A tryptophan at the end of a helix is the most distinctive residue of the site considered here, on the transcriptional regulatory protein KdpE. The site extends from it across two glycines to a neighbouring helix and a loop bearing an aspartate and an isoleucine. A 64-residue minibinder meets this surface with its second and third helices.

Target sequence: MKRVLVVDDEPQLLRALQINLRAEGYTVTVASNGTEALHLAASRPPDVLVLDLGLPDIDGTEVIRGIRGWSDMPIVVLSARHGSTDKVEALDAGADDYVTKPFGLDELLARLRAVERRSVHAAPGGIIDAGDLHIDLGASTVTRSGERIHLTPREWAVLQALVAHRGRLVTQRELLHSVWGPAYGEEAQYLRVYMAQLRRKLEPDPASPRHLITEAGRGYRFEAAEPTAAPSTAAEEPKADGPSTTPT

Starting binder: MEKEKRRMKSIYEEGMRRKLSLPEVVLPWAKALVDMRKAGVSKKDLKKLVKLYLYYMKKYKASQ

Here is the predicted structure of the unmutated complex.
């Protein structure tokens, strides 16, 4: 039985969500403010949090940050805000999905099921080296120049989906489908946010990515550094020296 | 506000002394925020206390 915590200061919406989610088999706990949400998330941890950003006591993004310090529980944000800046802020704080009010119940349920699909999948033997990056699919870790880089579960899922098809185009629809589920295919803004987040964390220069490549109008591609034959001389791989090789 | 800040710090110190897990200290911190809200702590001050909550949580996690 899936537990959901719903946080919103509108009593009519809370009641409607409580009734409808219970009819779908959820055990529902409600909160009408951010401090109560932080407490209930800790004392009765839900399987998914549905969170309005416009709370009366503290900003909903602070609730997200407060939970992300100790939990990776799925968080779906509800908001009347339509601006792309608000979506980016919520996702950067650690939200998994964003739903704009007004919304249909079917839309919310589809998004709840999508975020519940988060899986920690151990894939044995999956080591990918790409320039400074060392990606261990089995351990779900990535380092850059030997330093461990923290990715949220959704950031990891996006990276993993691209790396699984390294060297090949993954269309926007395929990537959304793979990471968010079969009901997703048109939410291109989610990918833009996550690709920017991944580039900021993984690329030496996010404005000129080496590995996380946009294929304009089509999708994205992960480009790994290839193990190449020695470029020009017998002894060593010159990137910086050698017969001019090489870099560029 | 000093009483409220002291309560947050005391929870951190007791958690360290008793070697409580991170969730075990998060719960009393979050409860303290609820109590302070109910006691009429202003929205402005509550925002500061949430920042303090975040600070202690990071510090506690780093000590584990």
């Amino acid at each position: 039985m899936k537990r959901v915590l719903v946080v919103d200061d509108e009593p009519q919406l809370l009641r409607a969500l409580q009734i409808n989610l219970r009819a779908e088999g959820y055990t529902v706990t409600v909160a009408s403010n951010g401090t109560e949400a932080l407490h209930l998330a800790a004392s009765r941890p839900p399987d998914v949090l549905v969170l309005d950003l416009g709370l009366p006591d503290i900003d909903g993004t602070e609730v997200i940050r407060g939970i992300r310090g100790w939990s990776d529980m799925p968080i779906v944000v509800l908001s009347a805000r339509h601006g792309s800046t608000d979506k980016v802020e919520a996702l950067d704080a650690g939200a998994d999905d964003y739903v704009t009010k007004p919304f249909g119940l079917d839309e919310l349920l589809a998004r709840l099921r999508a975020v519940e699909r988060r899986s920690v999948h151990a894939a044995p033997g999956g080591i990918i080296d790409a320039g400074d990056l060392h990606i261990d699919l089995g351990a779900s870790t990535v380092t850059r120049s030997g330093e461990r880089i923290h990715l949220t579960p959704r950031e990891w899922a996006v990276l993993q989906a691209l790396v699984a098809h390294r060297g090949r185009l993954v269309t926007q629809r395929e990537l959304l489908h793979s990471v968010w589920g079969p009901a997703y295919g048109e939410e291109a803004q989610y990918l833009r946010v996550y690709m920017a987040q991944l580039r900021r964390k993984l690329e030496p220069d996010p404005a000129s990515p080496r590995h996380l490549i946009t294929e304009a109008g089509r999708g994205y591609r992960f480009e790994a550094a290839e193990p190449t034959a020695a470029p020009s001389t017998a002894a060593e791989e010159p990137k910086a020296d050698g017969p001019s090789t090489t870099p560029t | 506000m000093e009483k409220e800040k002291r309560r947050m710090k005391s929870i951190y110190e007791e958690g360290m002394r008793r070697k409580l897990s991170l969730p075990e200290v998060v719960l009393p911190w979050a409860k303290a925020l609820v109590d302070m809200r109910k006691a009429g702590v202003s929205k402005k001050d509550l925002k500061k206390l949430v920042k303090l909550y975040l600070y202690y949580m990071k510090k506690y996690k780093a000590s584990q």

All structures and changes in binding are computational predictions, not laboratory measurements. Each step modifies the best design so far, called the incumbent, and is judged against it.

## Step 1: L22I

Binder L22, in helix 2, rests against target W70. Provided L22I is present, the binder's hold is predicted to loosen, and the substitution is dropped. The variant cannot be placed reliably, but branching next to the backbone may suit this helical position less well.

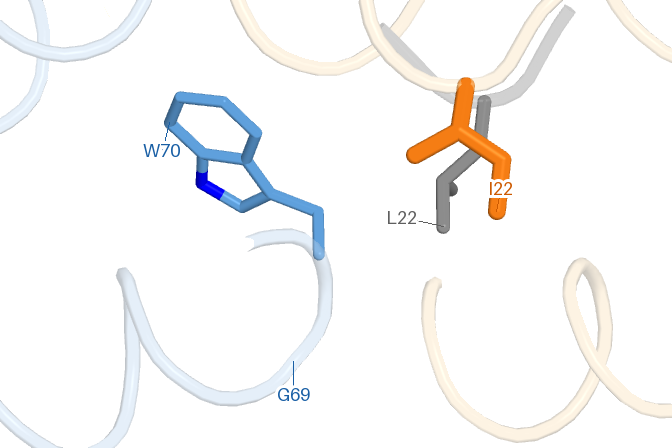
L22I overlaid on the earlier pose, with the old side chain in gray, the new in orange and target G69 and W70 in blue. These views use one predicted model apiece and draw its polar contacts as dashes; a bond that most other predictions lack is treated as absent in the text.

## Step 2: K48E

K48E reverses a charge in helix 3, where the lysine has no consistent target partner. With it in place, the modelled binder underperforms the incumbent, so K48 stays. No dependable pose emerges, and the contacts do not explain the loss.

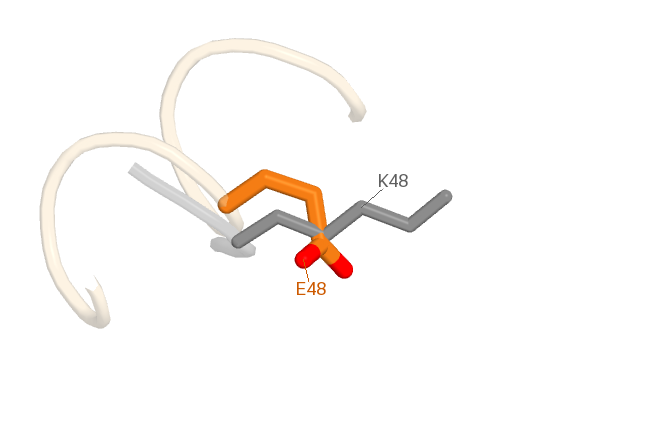
K48E, with no target residue near enough to draw.

## Step 3: L33V/R37L

Binder L33 touches target T35, while R37 lies against N33 and T35 and forms a salt bridge with D57. Carrying L33V/R37L, the computed complex appears far less stable, its geometry is uncertain, and the pair is discarded. Losing the charge pair is a plausible cause, although the smaller valine may contribute.

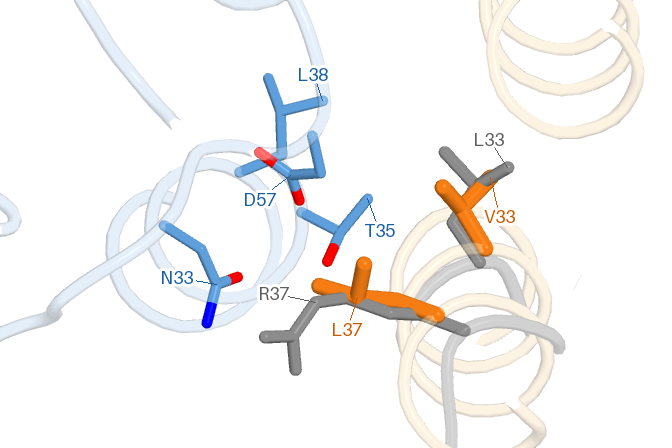
L33V/R37L overlaid near target N33, T35, L38 and D57.

## Step 4: K31Y/K43M

Binder K31 only grazes target H39, and K43 lies against D57. With K31Y/K43M, the hold is expected to loosen, and both lysines remain. The binder's placement is unclear, but removing a positive charge beside the acidic D57 may account for part of the cost.

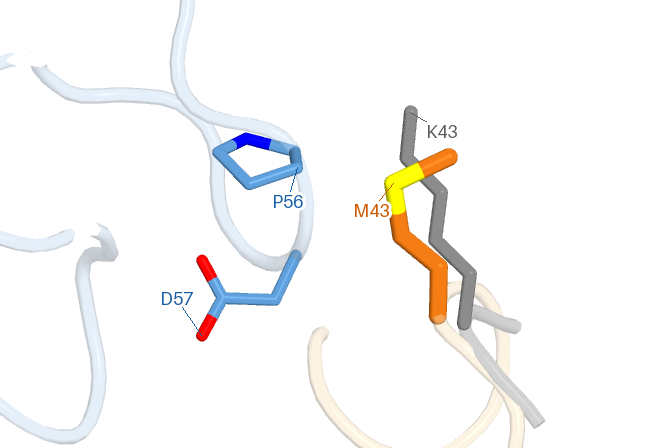
K43M beside target P56 and D57.

## Step 5: L33Y/R37H

L33Y/R37H puts rings in place of the leucine on target T35 and the arginine paired with D57. The variant is predicted to underperform the incumbent, lacks a settled pose and is set aside. Histidine, short and mostly neutral, probably cannot replace the salt bridge, though here too the effect of position 33 cannot be separated.

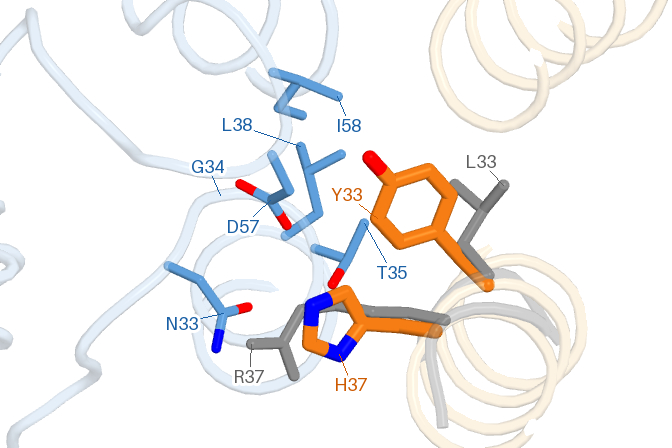
L33Y/R37H overlaid near target N33, T35, D57 and I58.

## Step 6: K31Y

K31Y now alone replaces the lysine at the fringe of target H39. The modelled complex appears less stable, with no reliable arrangement, and K31 is kept. The loss in step 4 therefore need not stem from K43M, although so faint a contact hardly explains this one.

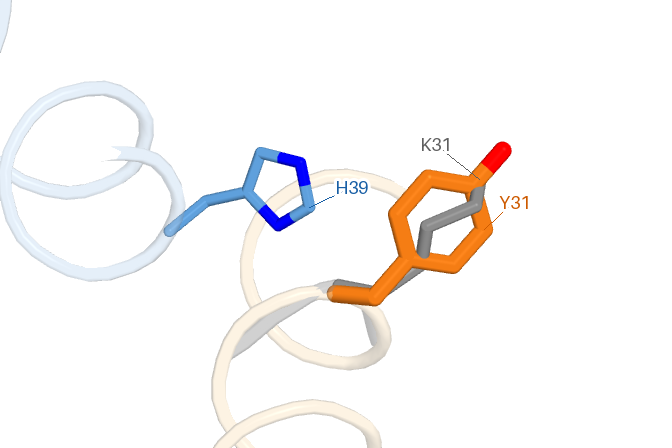
K31Y beside target H39.

## Step 7: L46E/K61M

Binder L46 contacts target T35 and I58, and K61 hydrogen-bonds to the backbone of G69. Provided L46E/K61M is present, the predicted hold loosens, so neither is retained. The pose is unresolved, but glutamate would bring negative charge near target D57, and methionine cannot donate the lysine's hydrogen bond.

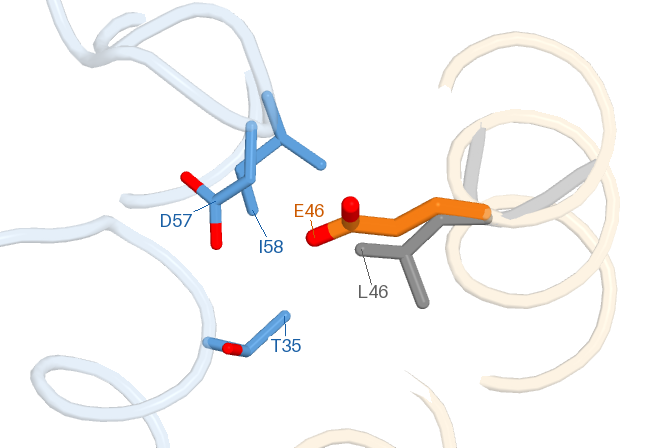
L46E overlaid near target T35, D57 and I58.

## Step 8: K43R/L54E

Binder K43 adjoins target D57, and L54 leans on R65. With K43R/L54E in place, the binder is expected to underperform the incumbent, which stands. No trustworthy structure results. Glutamate could in principle pair with R65, but it may lose nonpolar contact and be repelled by target E62; the part played by K43R is unknown.

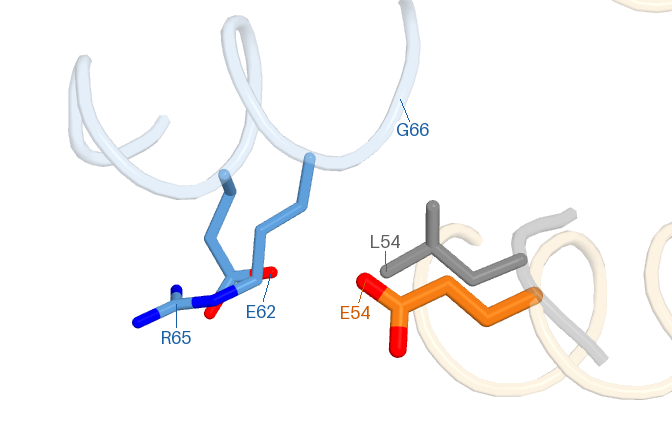
L54E overlaid near target E62, R65 and G66.

## Step 9: L27Y/A30K

Binder L27 covers target A42 and S43, and A30 sits against L38 and H39. Carrying L27Y/A30K, the predicted complex appears far less stable, and both are dropped. The variant has no clear placement, perhaps because one or both larger side chains keep the helices apart.

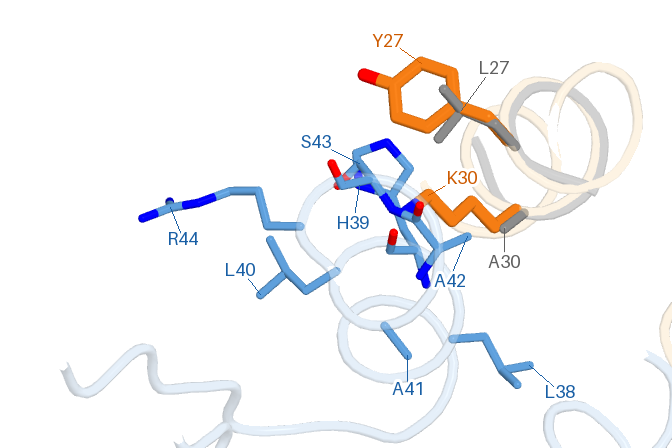
L27Y/A30K overlaid near target L38, H39, A42 and S43.

## Step 10: L22F/Y53S

Binder L22 meets target W70, while Y53 touches L38 and G66 and hydrogen-bonds to the G66 backbone. With L22F/Y53S, the computed hold loosens and the pose is uncertain, leaving the starting design as incumbent. Serine is probably too short to make the tyrosine's contacts, though phenylalanine may share the blame.

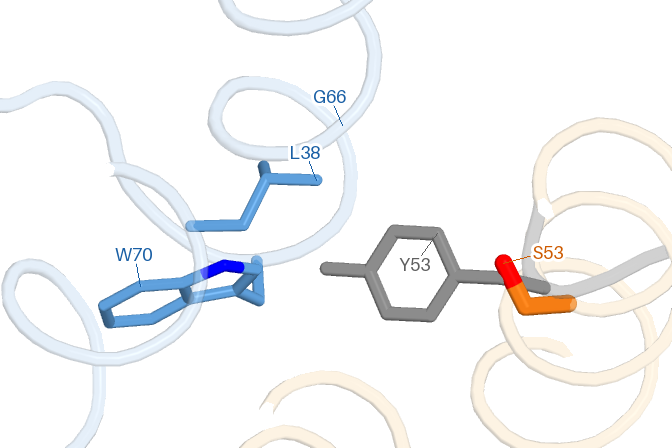
Y53S overlaid near target L38, G66 and W70.

## Step 11: V50M/M57Q

Binder V50 touches target I58, and M57 lies over G66, G69 and W70. With V50M/M57Q in place, the binder is predicted to outperform the incumbent by a wide margin, and both substitutions are carried forward.

M50 reaches target L38 and E62 as well as I58, while Q57 contacts G69 and hydrogen-bonds to the G66 backbone. Binder L54 gains contact with E62, and Y53 loses both its bond and its contact with G66. The flexible methionine plausibly fills space that valine leaves open, and an amide suits the accessible backbone around glycines, but neither can be credited separately.

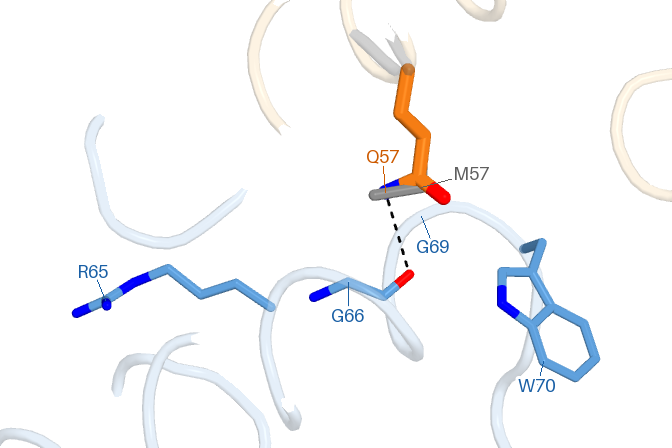
M57Q near target R65, G66, G69 and W70, with the old binder overlaid on the new pose.

## Step 12: L22W

L22W enlarges the residue facing target W70. Carrying it, the modelled complex appears more stable, and this variant becomes the incumbent. W22 touches both G69 and W70, and binder P23 also meets W70. Y53 recovers its contact and backbone bond with G66, as Q57 loses its own bond there. Broader coverage of the target tryptophan may explain the gain in this background.

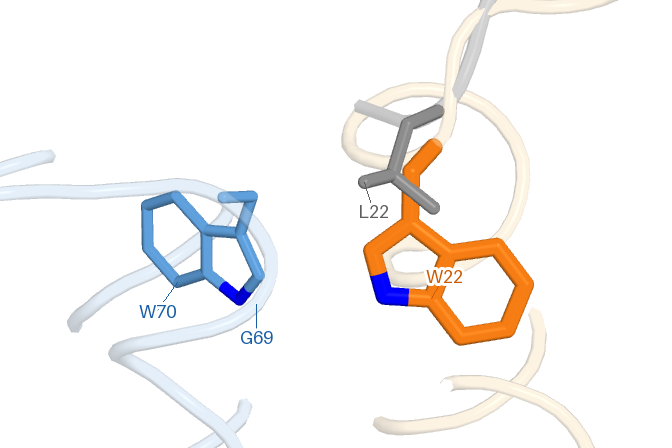
L22W beside target G69 and W70.

## Step 13: W22Q/A30Y

Binder W22 covers target G69 and W70, and A30 faces L38 and H39. Provided W22Q/A30Y is present, the hold is expected to loosen greatly; no reliable pose remains, and the pair is rejected. As in step 9, a large residue at position 30 accompanies a large loss. This suggests crowding, although a polar residue against W70 could also be costly.

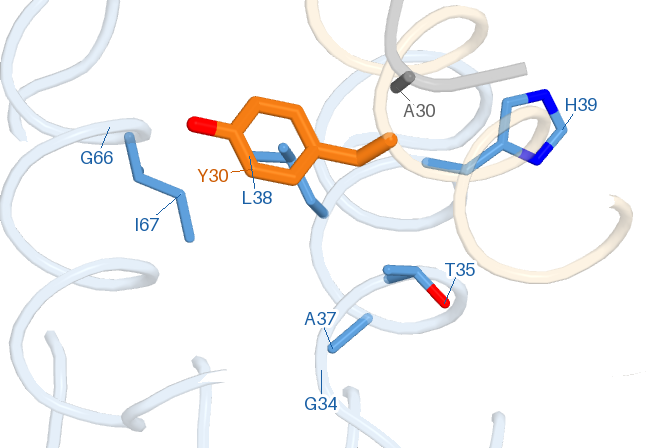
A30Y overlaid near target T35, L38 and H39.

## Step 14: V34D

Binder V34 rests on target T35 and H39. With V34D in place, the binder roughly matches the incumbent in predicted binding, so valine stays. D34 leaves H39, contacts T35 and E36, and hydrogen-bonds to T35 and the E36 backbone. Aspartate suits the start of a helix such as this one in the target, but the cost of shedding water may offset the new bonds.

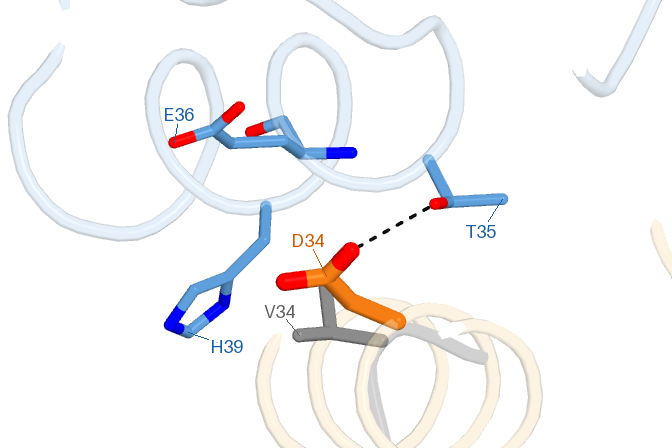
V34D beside target T35, E36 and H39.

## Step 15: V34D/Y55F

The same replacement of the valine on target T35 and H39 is joined by Y55F, at a position without lasting target contact. The computed complex appears about as stable as the incumbent, which is retained. D34 repeats its hydrogen bonds, and F55 likewise finds no regular partner, consistent with a hydroxyl that matters little to the interface.

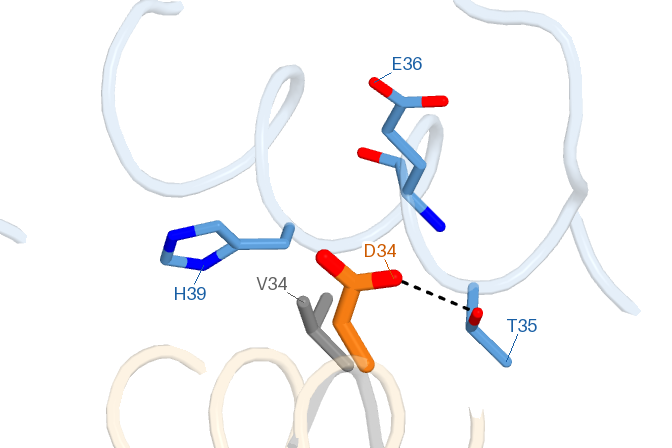
V34D near target T35, E36 and H39, with the old binder overlaid on the new pose.

## Step 16: V34N/M50W

Binder V34 touches target T35 and H39, and M50 spans L38, I58 and E62. With V34N/M50W, the predicted hold loosens, and neither is adopted.

N34 keeps the valine's partners, while W50 hydrogen-bonds to T35 and contacts T35, L38, I58 and V63. However, binder K43 parts from target P56, and the salt bridges from binder K47 and K51 to target D59 and E62, respectively, disappear. The bulky indole may displace helix 3, though an effect of N34 is not excluded.

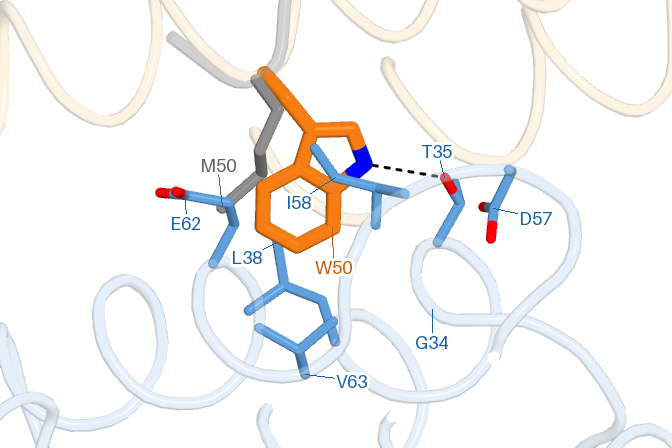
M50W among target T35, L38, I58, E62 and V63.

## Step 17: W22L/V34D

W22L/V34D replaces the tryptophan on target G69 and W70 with the original leucine, and the valine on T35 and H39 with aspartate. With both in place, the modelled binder outperforms the incumbent and succeeds it.

L22 touches only W70, and D34 again bonds to T35 and the E36 backbone. The bond to the G66 backbone passes from Y53 back to Q57, while binder P23 leaves W70 and K47 loses its salt bridge with D59. Since V34D alone is neutral and L22W is favorable alongside V34, the two positions appear to be coupled. The contacts do not show why.

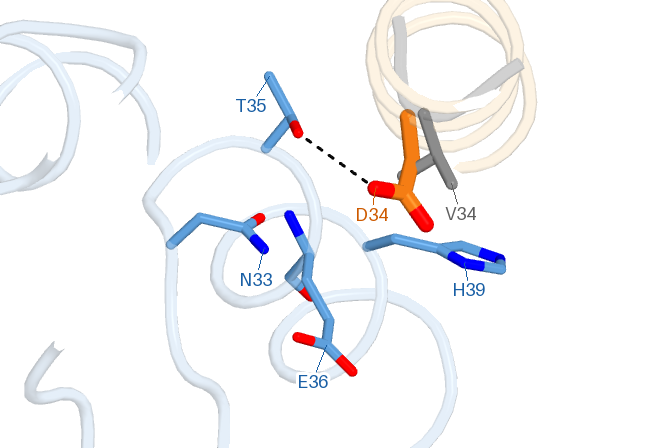
V34D beside target N33, T35, E36 and H39.

## The resulting interface

The best design is that of step 17, which carries V34D/V50M/M57Q. It is predicted to bind far better than the starting design, and its interface is modelled with confidence.

Final binder: MEKEKRRMKSIYEEGMRRKLSLPEVVLPWAKALDDMRKAGVSKKDLKKLMKLYLYYQKKYKASQ

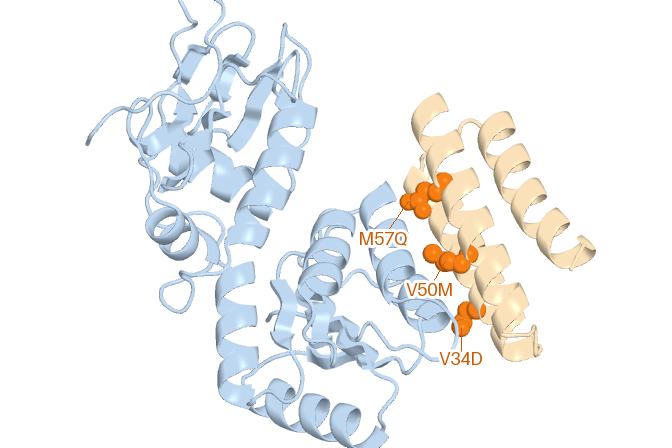
The final complex, with the target in pale blue, the binder in pale orange and the side chains of V34D/V50M/M57Q as orange spheres.

On helix 2, the predictions favor nonpolar cover for target W70 from positions 22 and 26. Leucine or tryptophan serves at 22, depending on the background, whereas isoleucine fares worse than leucine. L27 and a small A30 fit the target helix from L38 to S43, with K31 beside H39. Around target T35, the favored set is L33, an aspartate at 34 when paired with L22, and R37, which in the final model hydrogen-bonds to N33 and T35 and touches D57.

On helix 3, they favor a flexible methionine at 50 over target L38 and I58, together with a glutamine at 57 that bonds to the backbones of G66 and G69. K43 remains beside D57, and L54 against E62 and R65. They count against bulk at 30 or 50, tyrosine at 31, glutamate at 46, 48 or 54, and the loss of R37 or Y53, although of these only the cautions at 31 and 48 rest on single substitutions.